Student: Which surface of the target does this binder cover? The target is a DUF6559 family protein from Corallincola, perhaps one domain of it: MLKRFFRKWKIRQLTRLLKDLRRQYGKKRYYSKLEVERSLKRKKFIRSAKNMSINDCYAYAMYCSPQLSSRACSAAGVDISYKSMRCDISEVVFGQQRQFDTSSLEQAVQSNLGPSNEHHGEDHGSGEL
The starting design, a 63-residue minibinder: NLEEAKEELFEVMMAAMKYLDRLIDEYEDKNEEVSNALTELQQELFDEFMEIYERLEEEIEQQ

A model of the two together, with the target as the first chain:
Amino acid sequence: MLKRFFRKWKIRQLTRLLKDLRRQYGKKRYYSKLEVERSLKRKKFIRSAKNMSINDCYAYAMYCSPQLSSRACSAAGVDISYKSMRCDISEVVFGQQRQFDTSSLEQAVQSNLGPSNEHHGEDHGSGEL
Amino acid sequence: NLEEAKEELFEVMMAAMKYLDRLIDEYEDKNEEVSNALTELQQELFDEFMEIYERLEEEIEQQ
């Protein structure tokens, strides 16, 4: 249960790679697996070359082509589909289900349009406990 | 008791992650080395909290 909550938190952190990817490799519609992995290491999301986790696949789903992302995640043994990961990313970044690409992702990150800035105020939803 | 310890751990973890998010964002353009070091710390804290929290949940279920 708690893992899903913190996965959403980590997804928001992975949006920070976009600035690094653009600085290092230019503006692209899709980045390669290697480019994403190098950015993860450079930004300290991975402690070593062997720290490839479920969260790493969210970076692929965010920045790589659908085919490359699916192949990379399958090779890592991750049981989450590309579509499911894209849905999770969309909900975290845009607060709703929508199509997105690196341009719309950049817009959301630069403008801080809201959904990710509210993690402190989540739950006036009534403490069931 | 264990349930109270679990809930306090969750609150501490939430506060720590929130403060680290704020610091990481603040230093991203000011001092990238500090921002990266804070990101690494946050990843380590996340991993440790998840492991401890899951153990507490198991202990509670065994009561």

Tutor: Mostly a helical face with two characters. Target residues L2, F5, F6 and W9 form an oily patch, while R16, K19, R23 and K43 supply positive charge. Beside them runs a loop, K44 to R47. Two binder helices lie across all this. The structures and the outcomes we discuss are a model's computed estimates, not measurements.

Student: The first step makes two edits in helix 1: F to I at position 10 and K to M at position 18. What happens?

Tutor: The pair is predicted to impair binding, so the starting design remains the incumbent. There, F10 rests against the target's L2 and F6, and K18 lies along W9. The variant's placement is too uncertain to read new contacts. Losing the aromatic ring at 10 may matter, but the edits came together.

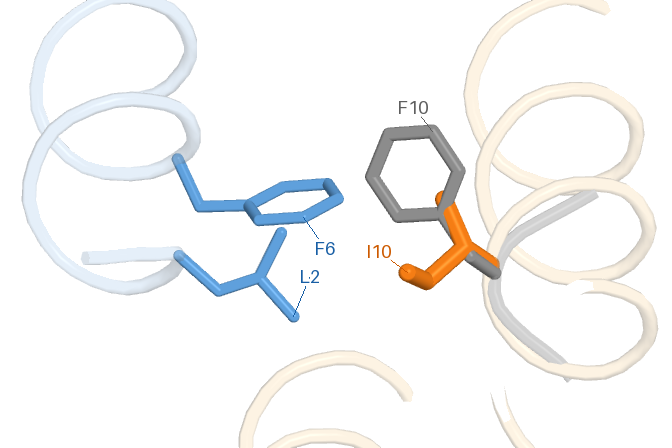
F to I at position 10, with the variant laid onto the earlier design's pose: old side chain gray, new one orange, target residues L2 and F6 blue. In every panel, a dashed line is a polar contact in that particular model; the text follows the consensus of the predictions, so the two can differ.

Student: Next, K to L at position 18 and D to Q at position 21, also in helix 1?

Tutor: The modelled interaction is about level, and the incumbent stays. D21 had touched the target's W9 and hydrogen-bonded to Q13. With the variant's pose unreliable, we can't say what L18 and Q21 do instead. Glutamine can still hydrogen-bond, which may help explain the small effect.

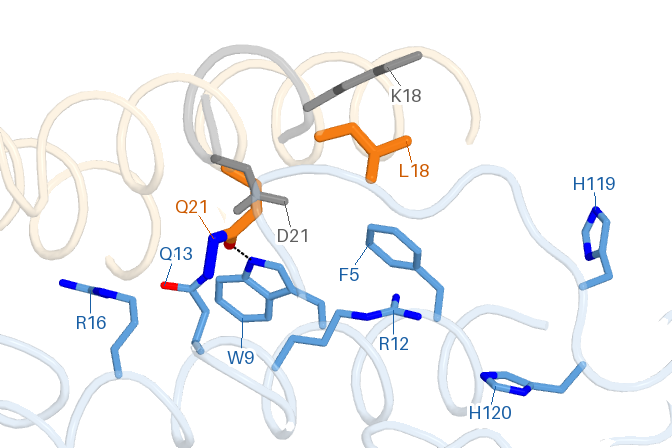
D to Q at position 21 and K to L at position 18, near target residues W9, Q13 and R16.

Student: Then a triple: F to L at position 10, and in helix 2, T to D at position 39 and Q to T at position 43.

Tutor: This one weakens the modelled interaction, and the incumbent is kept. F10 covers L2 and F6 on the target, T39 sits against F45, and Q43 contacts F45 and hydrogen-bonds to K10. No trustworthy pose shows what replaces those contacts. Leucine is oily but lacks phenylalanine's ring, one possible cost among three edits.

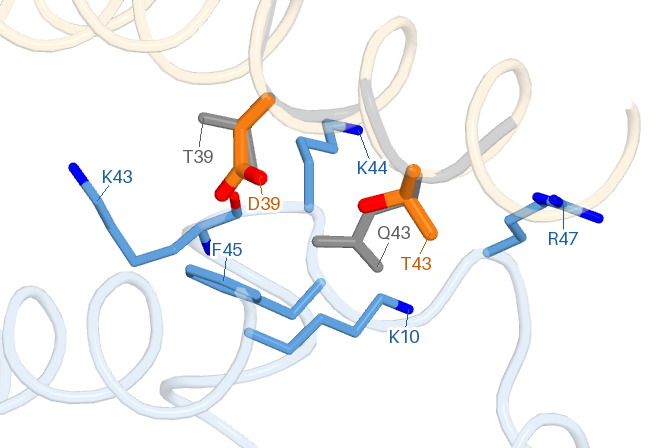
T to D at position 39 and Q to T at position 43, with the variant laid onto the earlier design's pose, near target residues K10, K44 and F45.

Student: What about E to W at position 28, late in helix 1, with E to Q at position 44 in helix 2?

Tutor: No real change is predicted, so the incumbent stands. E28 only grazes the target's R16 and K19; W28 lies firmly against both. E44's faint touch on R47 disappears, while the binder's F46 picks up W9. Perhaps the added surface contact merely offsets the loss of a negative charge near two basic residues.

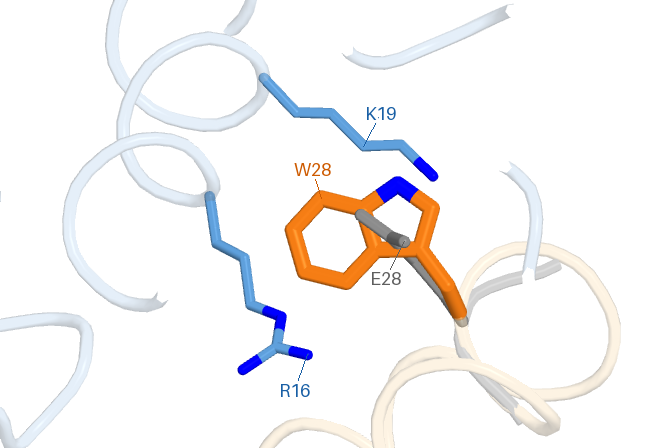
E to W at position 28, with the old binder laid onto the new pose, beside target residues R16 and K19.

Student: The following step combines M to Q at position 14, Q to L at position 42 and E to D at position 44.

Tutor: Again the prediction hardly moves, and nothing is carried forward. Q14 keeps the target's F5 but gives up W9. L42 settles on Q13, which Q42 had only brushed, and D44 forms a salt bridge with R47. Elsewhere F46 gains W9 and M50 loses L2. Gains and losses may simply cancel.

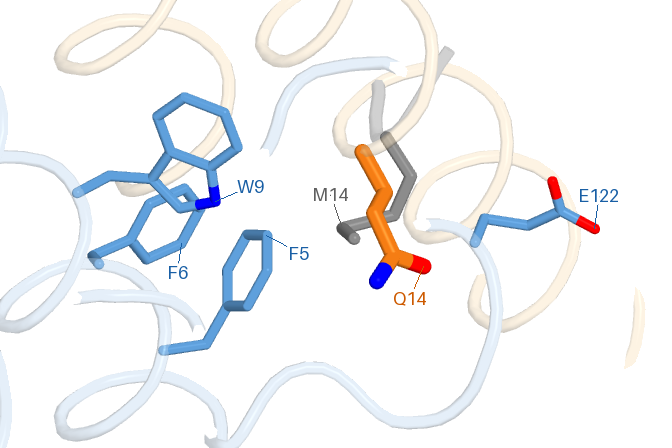
M to Q at position 14, near target residues F5, F6 and W9.

Student: Now D to S at position 25 in helix 1, with E to D at position 44 once more?

Tutor: Binding is predicted to stay roughly where it was, as does the incumbent. D25 had a salt bridge with the target's R16, which uncharged serine cannot make. Yet the expected penalty doesn't appear, and the variant's pose is too unsure to show why.

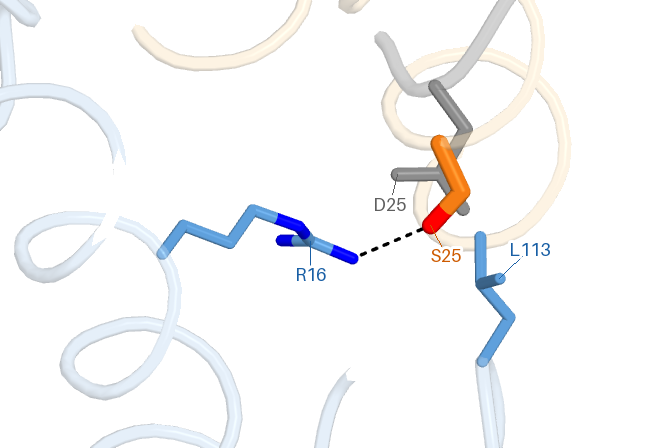
D to S at position 25, near target residues R16 and L113.

Student: Another triple: E to Y at position 7, E to R at position 32 and E to R at position 54.

Tutor: Little difference is predicted, and the incumbent holds. Position 7 has no steady target contact before or after. E32 had paired with the target's K43, despite sitting near the like-charged D20; R32 instead leans on R23, positive against positive. R54 loses E54's salt bridge with K3. The binder's E28 gains a salt bridge with K43 and contact with K19, which may compensate.

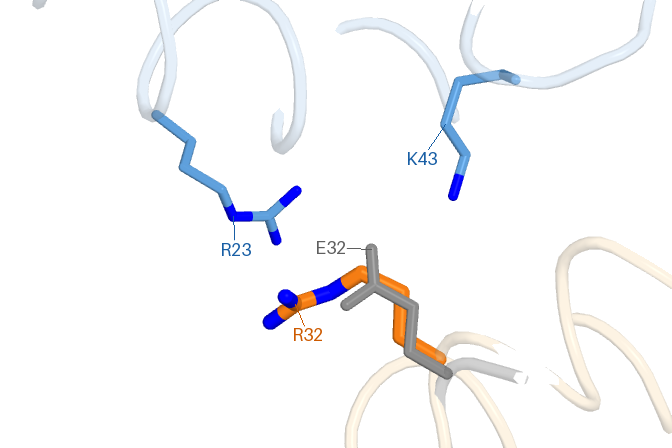
E to R at position 32, with the old binder laid onto the new pose, near target residues R23 and K43.

Student: And D to A at position 29, at the end of helix 1, together with Y to K at position 53 in helix 2?

Tutor: That is predicted to impair binding, leaving the incumbent in place. D29 makes a salt bridge with the target's K19, and Y53 covers L2. The variant has no dependable pose, but alanine cannot pair with K19, and lysine is a poorer match for oily L2. Either could contribute.

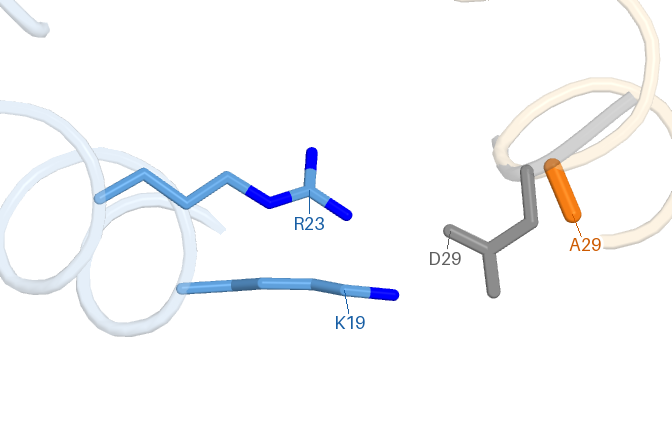
D to A at position 29, with the variant laid onto the earlier design's pose, near target residues K19 and R23.

Student: Next come M to F at position 13 and Q to R at position 43.

Tutor: The modelled interaction gets stronger, and both edits enter a new incumbent. F13 still sits on the target's F6. R43 trades Q43's contacts with K10 and F45 for a side-chain hydrogen bond to the backbone of K44 and contact with I46, although R47 nearby has the same charge. M50 lets go of L2. The new hydrogen bond may help, but the two edits can't be separated.

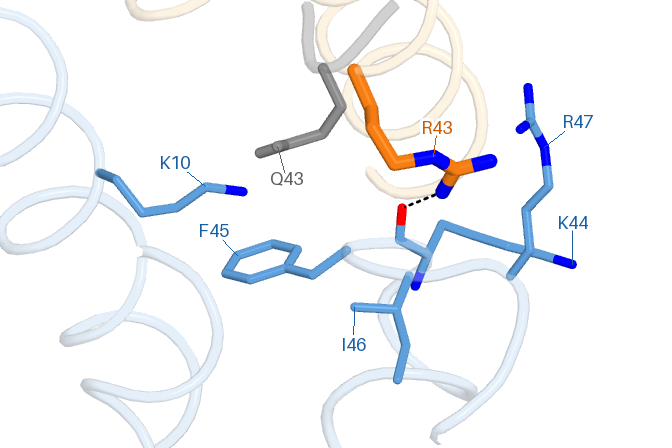
Q to R at position 43, near target residues K44, I46 and R47.

Student: On that incumbent, try M to Y at position 14, E to D at position 44 and F to G at position 46.

Tutor: Binding is predicted to improve again, so all three are carried forward. Y14 keeps M14's contacts with the target's F5 and W9. D44 makes a salt bridge with R47, which E44 only grazed. G46 all but gives up F6. Meanwhile F10 reaches F5, R43 adds a hydrogen bond to the backbone of I46, and D21's own backbone bonds to R16. The better-placed charge at 44 may contribute.

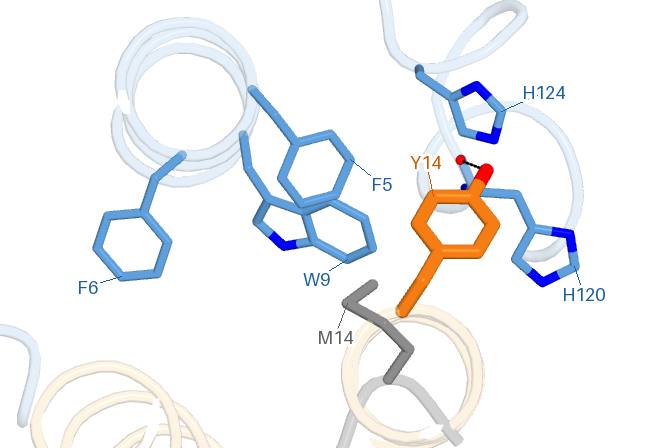
M to Y at position 14, near target residues F5, F6 and W9.

Student: Then F to M at position 10, D to H at position 21 and R to K at position 43?

Tutor: The modelled interaction becomes far weaker, and the incumbent stays. F10 had covered the target's L2 and F5, D21 had hydrogen-bonded to W9 and Q13, and R43 had held the loop. The new pose is too uncertain to show which loss dominates. Lysine keeps R43's positive charge, so loss of charge there can't be the reason.

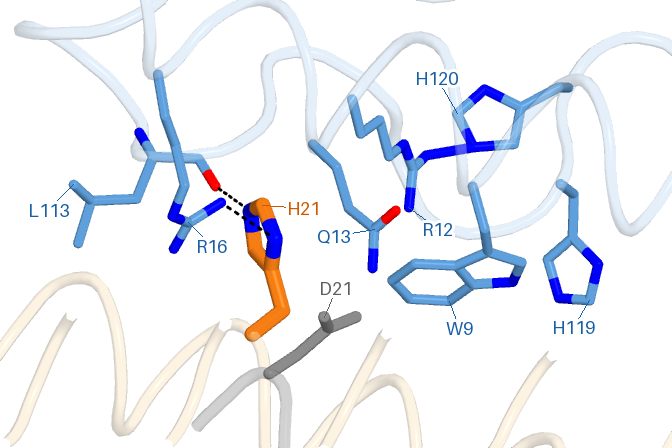
D to H at position 21, near target residues W9, Q13 and R16.

Student: What if D21 stays acidic, with D to E at position 21, alongside E to M at position 32?

Tutor: The pair is predicted to impair binding, so neither is kept. E21 does well on paper: it touches the target's W9 and Q13, hydrogen-bonds to Q13 and forms a salt bridge with R16. M32, however, only skims R23 and K43, where E32 had salt bridges with both. Methionine's lack of charge is a likely cost, though the pairing leaves this unproven. I24 also loses R16.

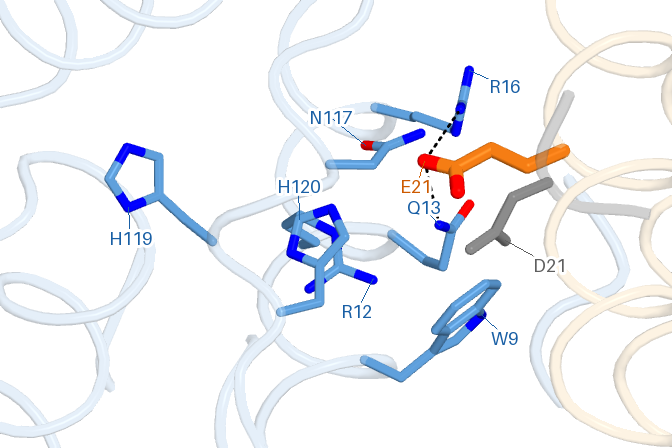
D to E at position 21, near target residues W9, Q13 and R16.

Student: Next, Y to K at position 14 and M to I at position 50.

Tutor: A stronger interaction is predicted, and this becomes the incumbent. The contacts don't really explain it. K14 keeps the target's F5 but loses W9, I50 holds F6 just as M50 did, F10 gains M1, and R43 loses F45. The pair works in the model, without showing which edit matters.

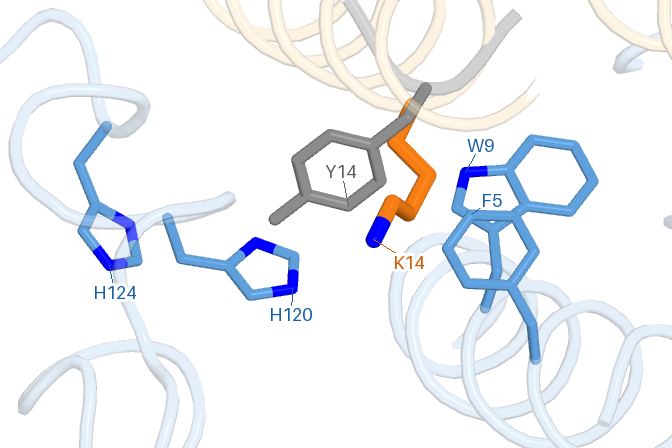
Y to K at position 14, near target residues F5 and W9.

Student: Now R to K at position 22, E to D at position 28 and Y to F at position 53?

Tutor: The prediction is essentially flat, and the incumbent remains. Position 22 has no steady contact either way. D28 forms salt bridges with the target's K19 and K43, and F53 adds F6 to L2. Against that, F10 loses M1, D21 loses its hydrogen bond to W9, and F49 loses L2. These changes may balance out.

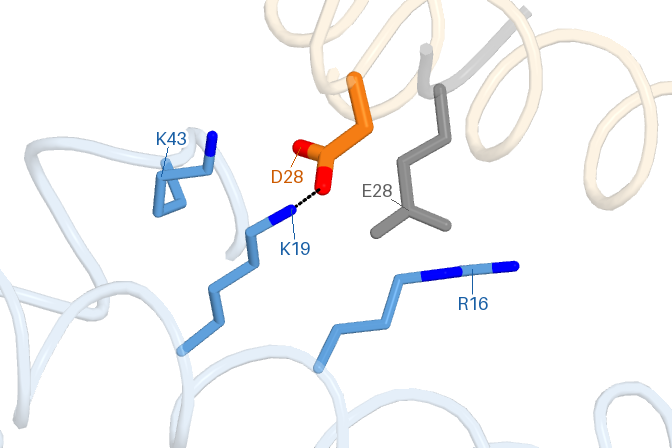
E to D at position 28, near target residues R16, K19 and K43.

Student: How about K to W at position 14, D to T at position 21 and D to Q at position 29?

Tutor: Together they weaken the modelled interaction, so the incumbent is unchanged. W14 covers both F5 and W9 on the target, yet that isn't enough. T21 and Q29 are left with only slight contacts, where D21 had a salt bridge with R16 and D29 one with K19. Losing two negative charges beside basic residues is a plausible reason.

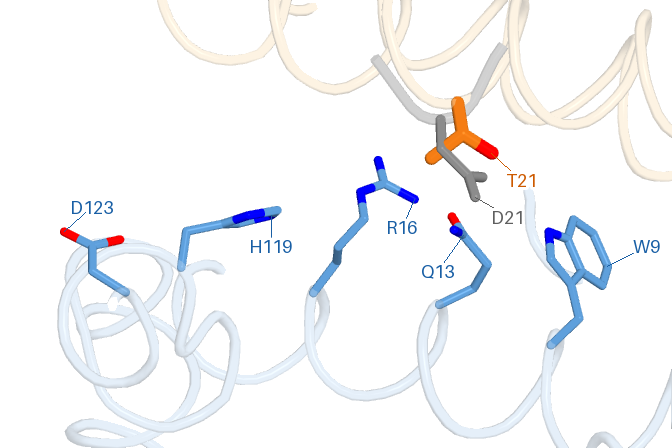
D to T at position 21, near target residues W9, Q13 and R16.

Student: The next step takes K to R at position 18, R to F at position 43 and I to K at position 50.

Tutor: Binding is predicted to suffer badly, and the incumbent stays. R18 loses a faint touch on the target's E118. F43 spreads over W9, K10 and F45 but drops R43's hydrogen bonds to the backbone of K44 and I46. K50 still meets F6, now with a charged side chain against an oily ring, which may be unfavorable. New salt bridges from E28 and E40 don't rescue it.

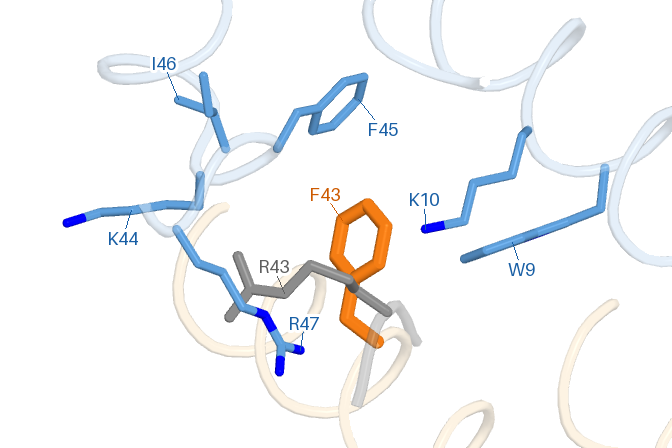
R to F at position 43, near target residues W9, K10, F45 and I46.

Student: And K to R at position 14, K to R at position 18 and D to L at position 44?

Tutor: A weaker interaction is predicted, so none is adopted. R14 stays on the target's F5, and R18 again makes no steady contact. L44 loses D44's salt bridge with R47, as an uncharged side chain must; that may be part of the cost. N36 also loses its hydrogen bond to the backbone of R42, while R43 swaps the backbones of K44 and I46 for that of F45.

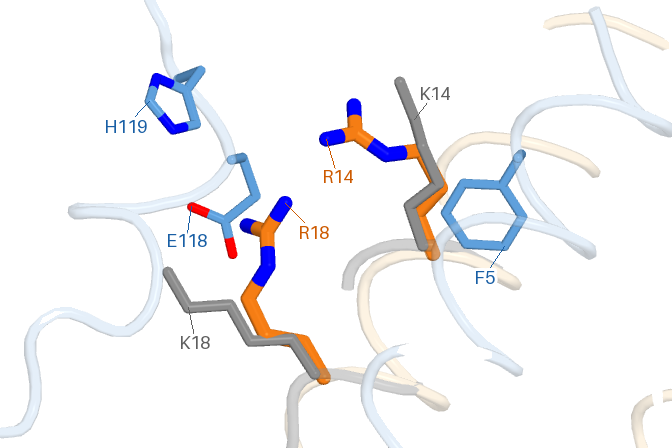
K to R at positions 14 and 18, near target residues F5 and E118.

Student: Then E to D at position 28 returns, this time with Q to G at position 42.

Tutor: The modelled interaction gets far stronger, and both edits join the incumbent. D28 again forms salt bridges with the target's K19 and K43, but the same edit gave no gain in its earlier company, so it can't simply take the credit. G42 reduces Q42's contact with W9 to a graze. Nearby, F13 gains L2, and M17 gains F5 and F6. Perhaps the smaller glycine lets the oily side chains settle closer.

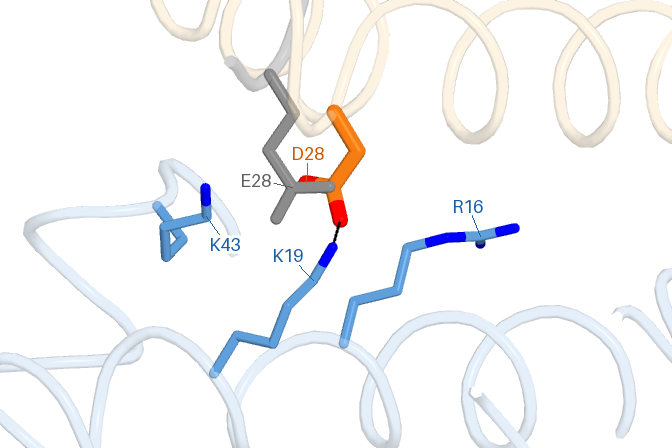
E to D at position 28, near target residues R16, K19 and K43.

Student: On that incumbent, D to Y at position 21 and R to D at position 43?

Tutor: The prediction drops sharply, and the incumbent is retained. Y21 lies on the target's R12 and Q13 but cannot replace D21's salt bridge with R16. D43 merely skims its neighbors, without R43's hydrogen bonds to the backbone of K44 and F45. D28 and S35 pick up R16, while D25 loses it. Removing the acid at 21 is one likely cost.

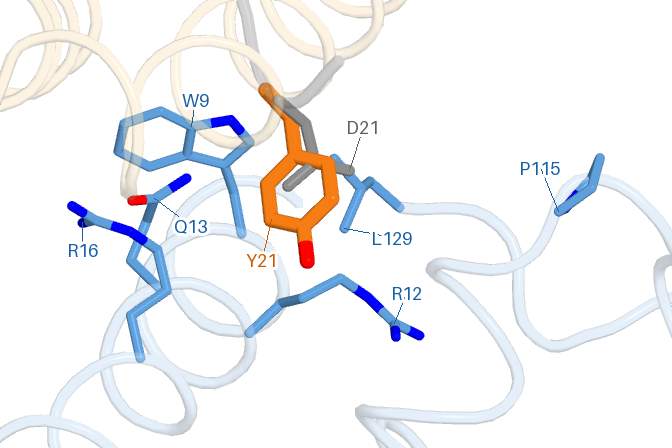
D to Y at position 21, near target residues R12, Q13 and R16.

Student: So which design is the best overall?

Tutor: The incumbent just retained, predicted to bind far more strongly than the start. It carries F13, K14, D28, G42, R43, D44, G46 and I50. Its sequence is: NLEEAKEELFEVFKAAMKYLDRLIDEYDDKNEEVSNALTELGRDLGDEFIEIYERLEEEIEQQ

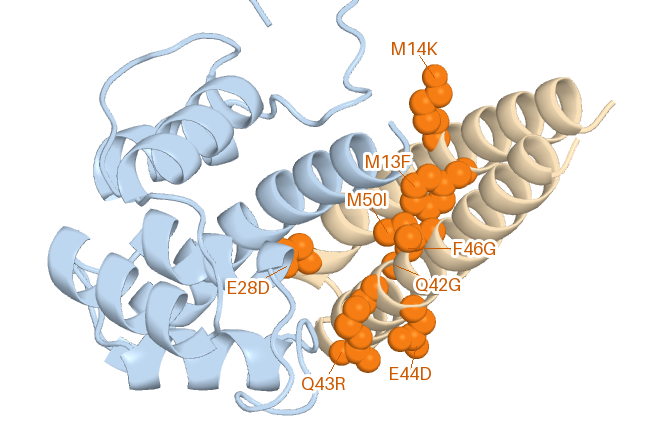
The whole final complex, with the target pale blue, the binder pale orange, and side chains that differ from the start as orange spheres.

Student: What does this target seem to want from a binder?

Tutor: The predictions favor an oily group facing the target's L2, F5, F6 and W9. Binder position 10 looks best as phenylalanine: I, L and M all came with losses, though always beside other edits. F13, M17, F49, I50 and Y53 complete that group. Position 14 is less clear, since Y and K each arrived with gains while W and R came with losses.

Student: And the charged side?

Tutor: There the predictions favor acids facing basic residues: D21 and D25 toward R16, D28 and D29 toward K19, E32 toward R23 and K43, and D44 toward R47. Keep D21 and D29 in particular. H, E, T and Y at 21 all accompanied losses, though Q made little difference, and both A and Q at 29 came with weaker predictions. D25 seems more forgiving, as serine cost little.

Student: What about the loop?

Tutor: Arginine at 43 is favored, with its side chain bonding to the loop's backbone; T, K, F and D there all came with losses. Small glycines at 42 and 46 sit in improved designs, but neither was tested alone. Above all, avoid trading a well-placed acid for a neutral side chain just to gain surface contact, and be wary of putting charge against the oily patch. Because most edits came in groups, treat these as leanings to test, not rules.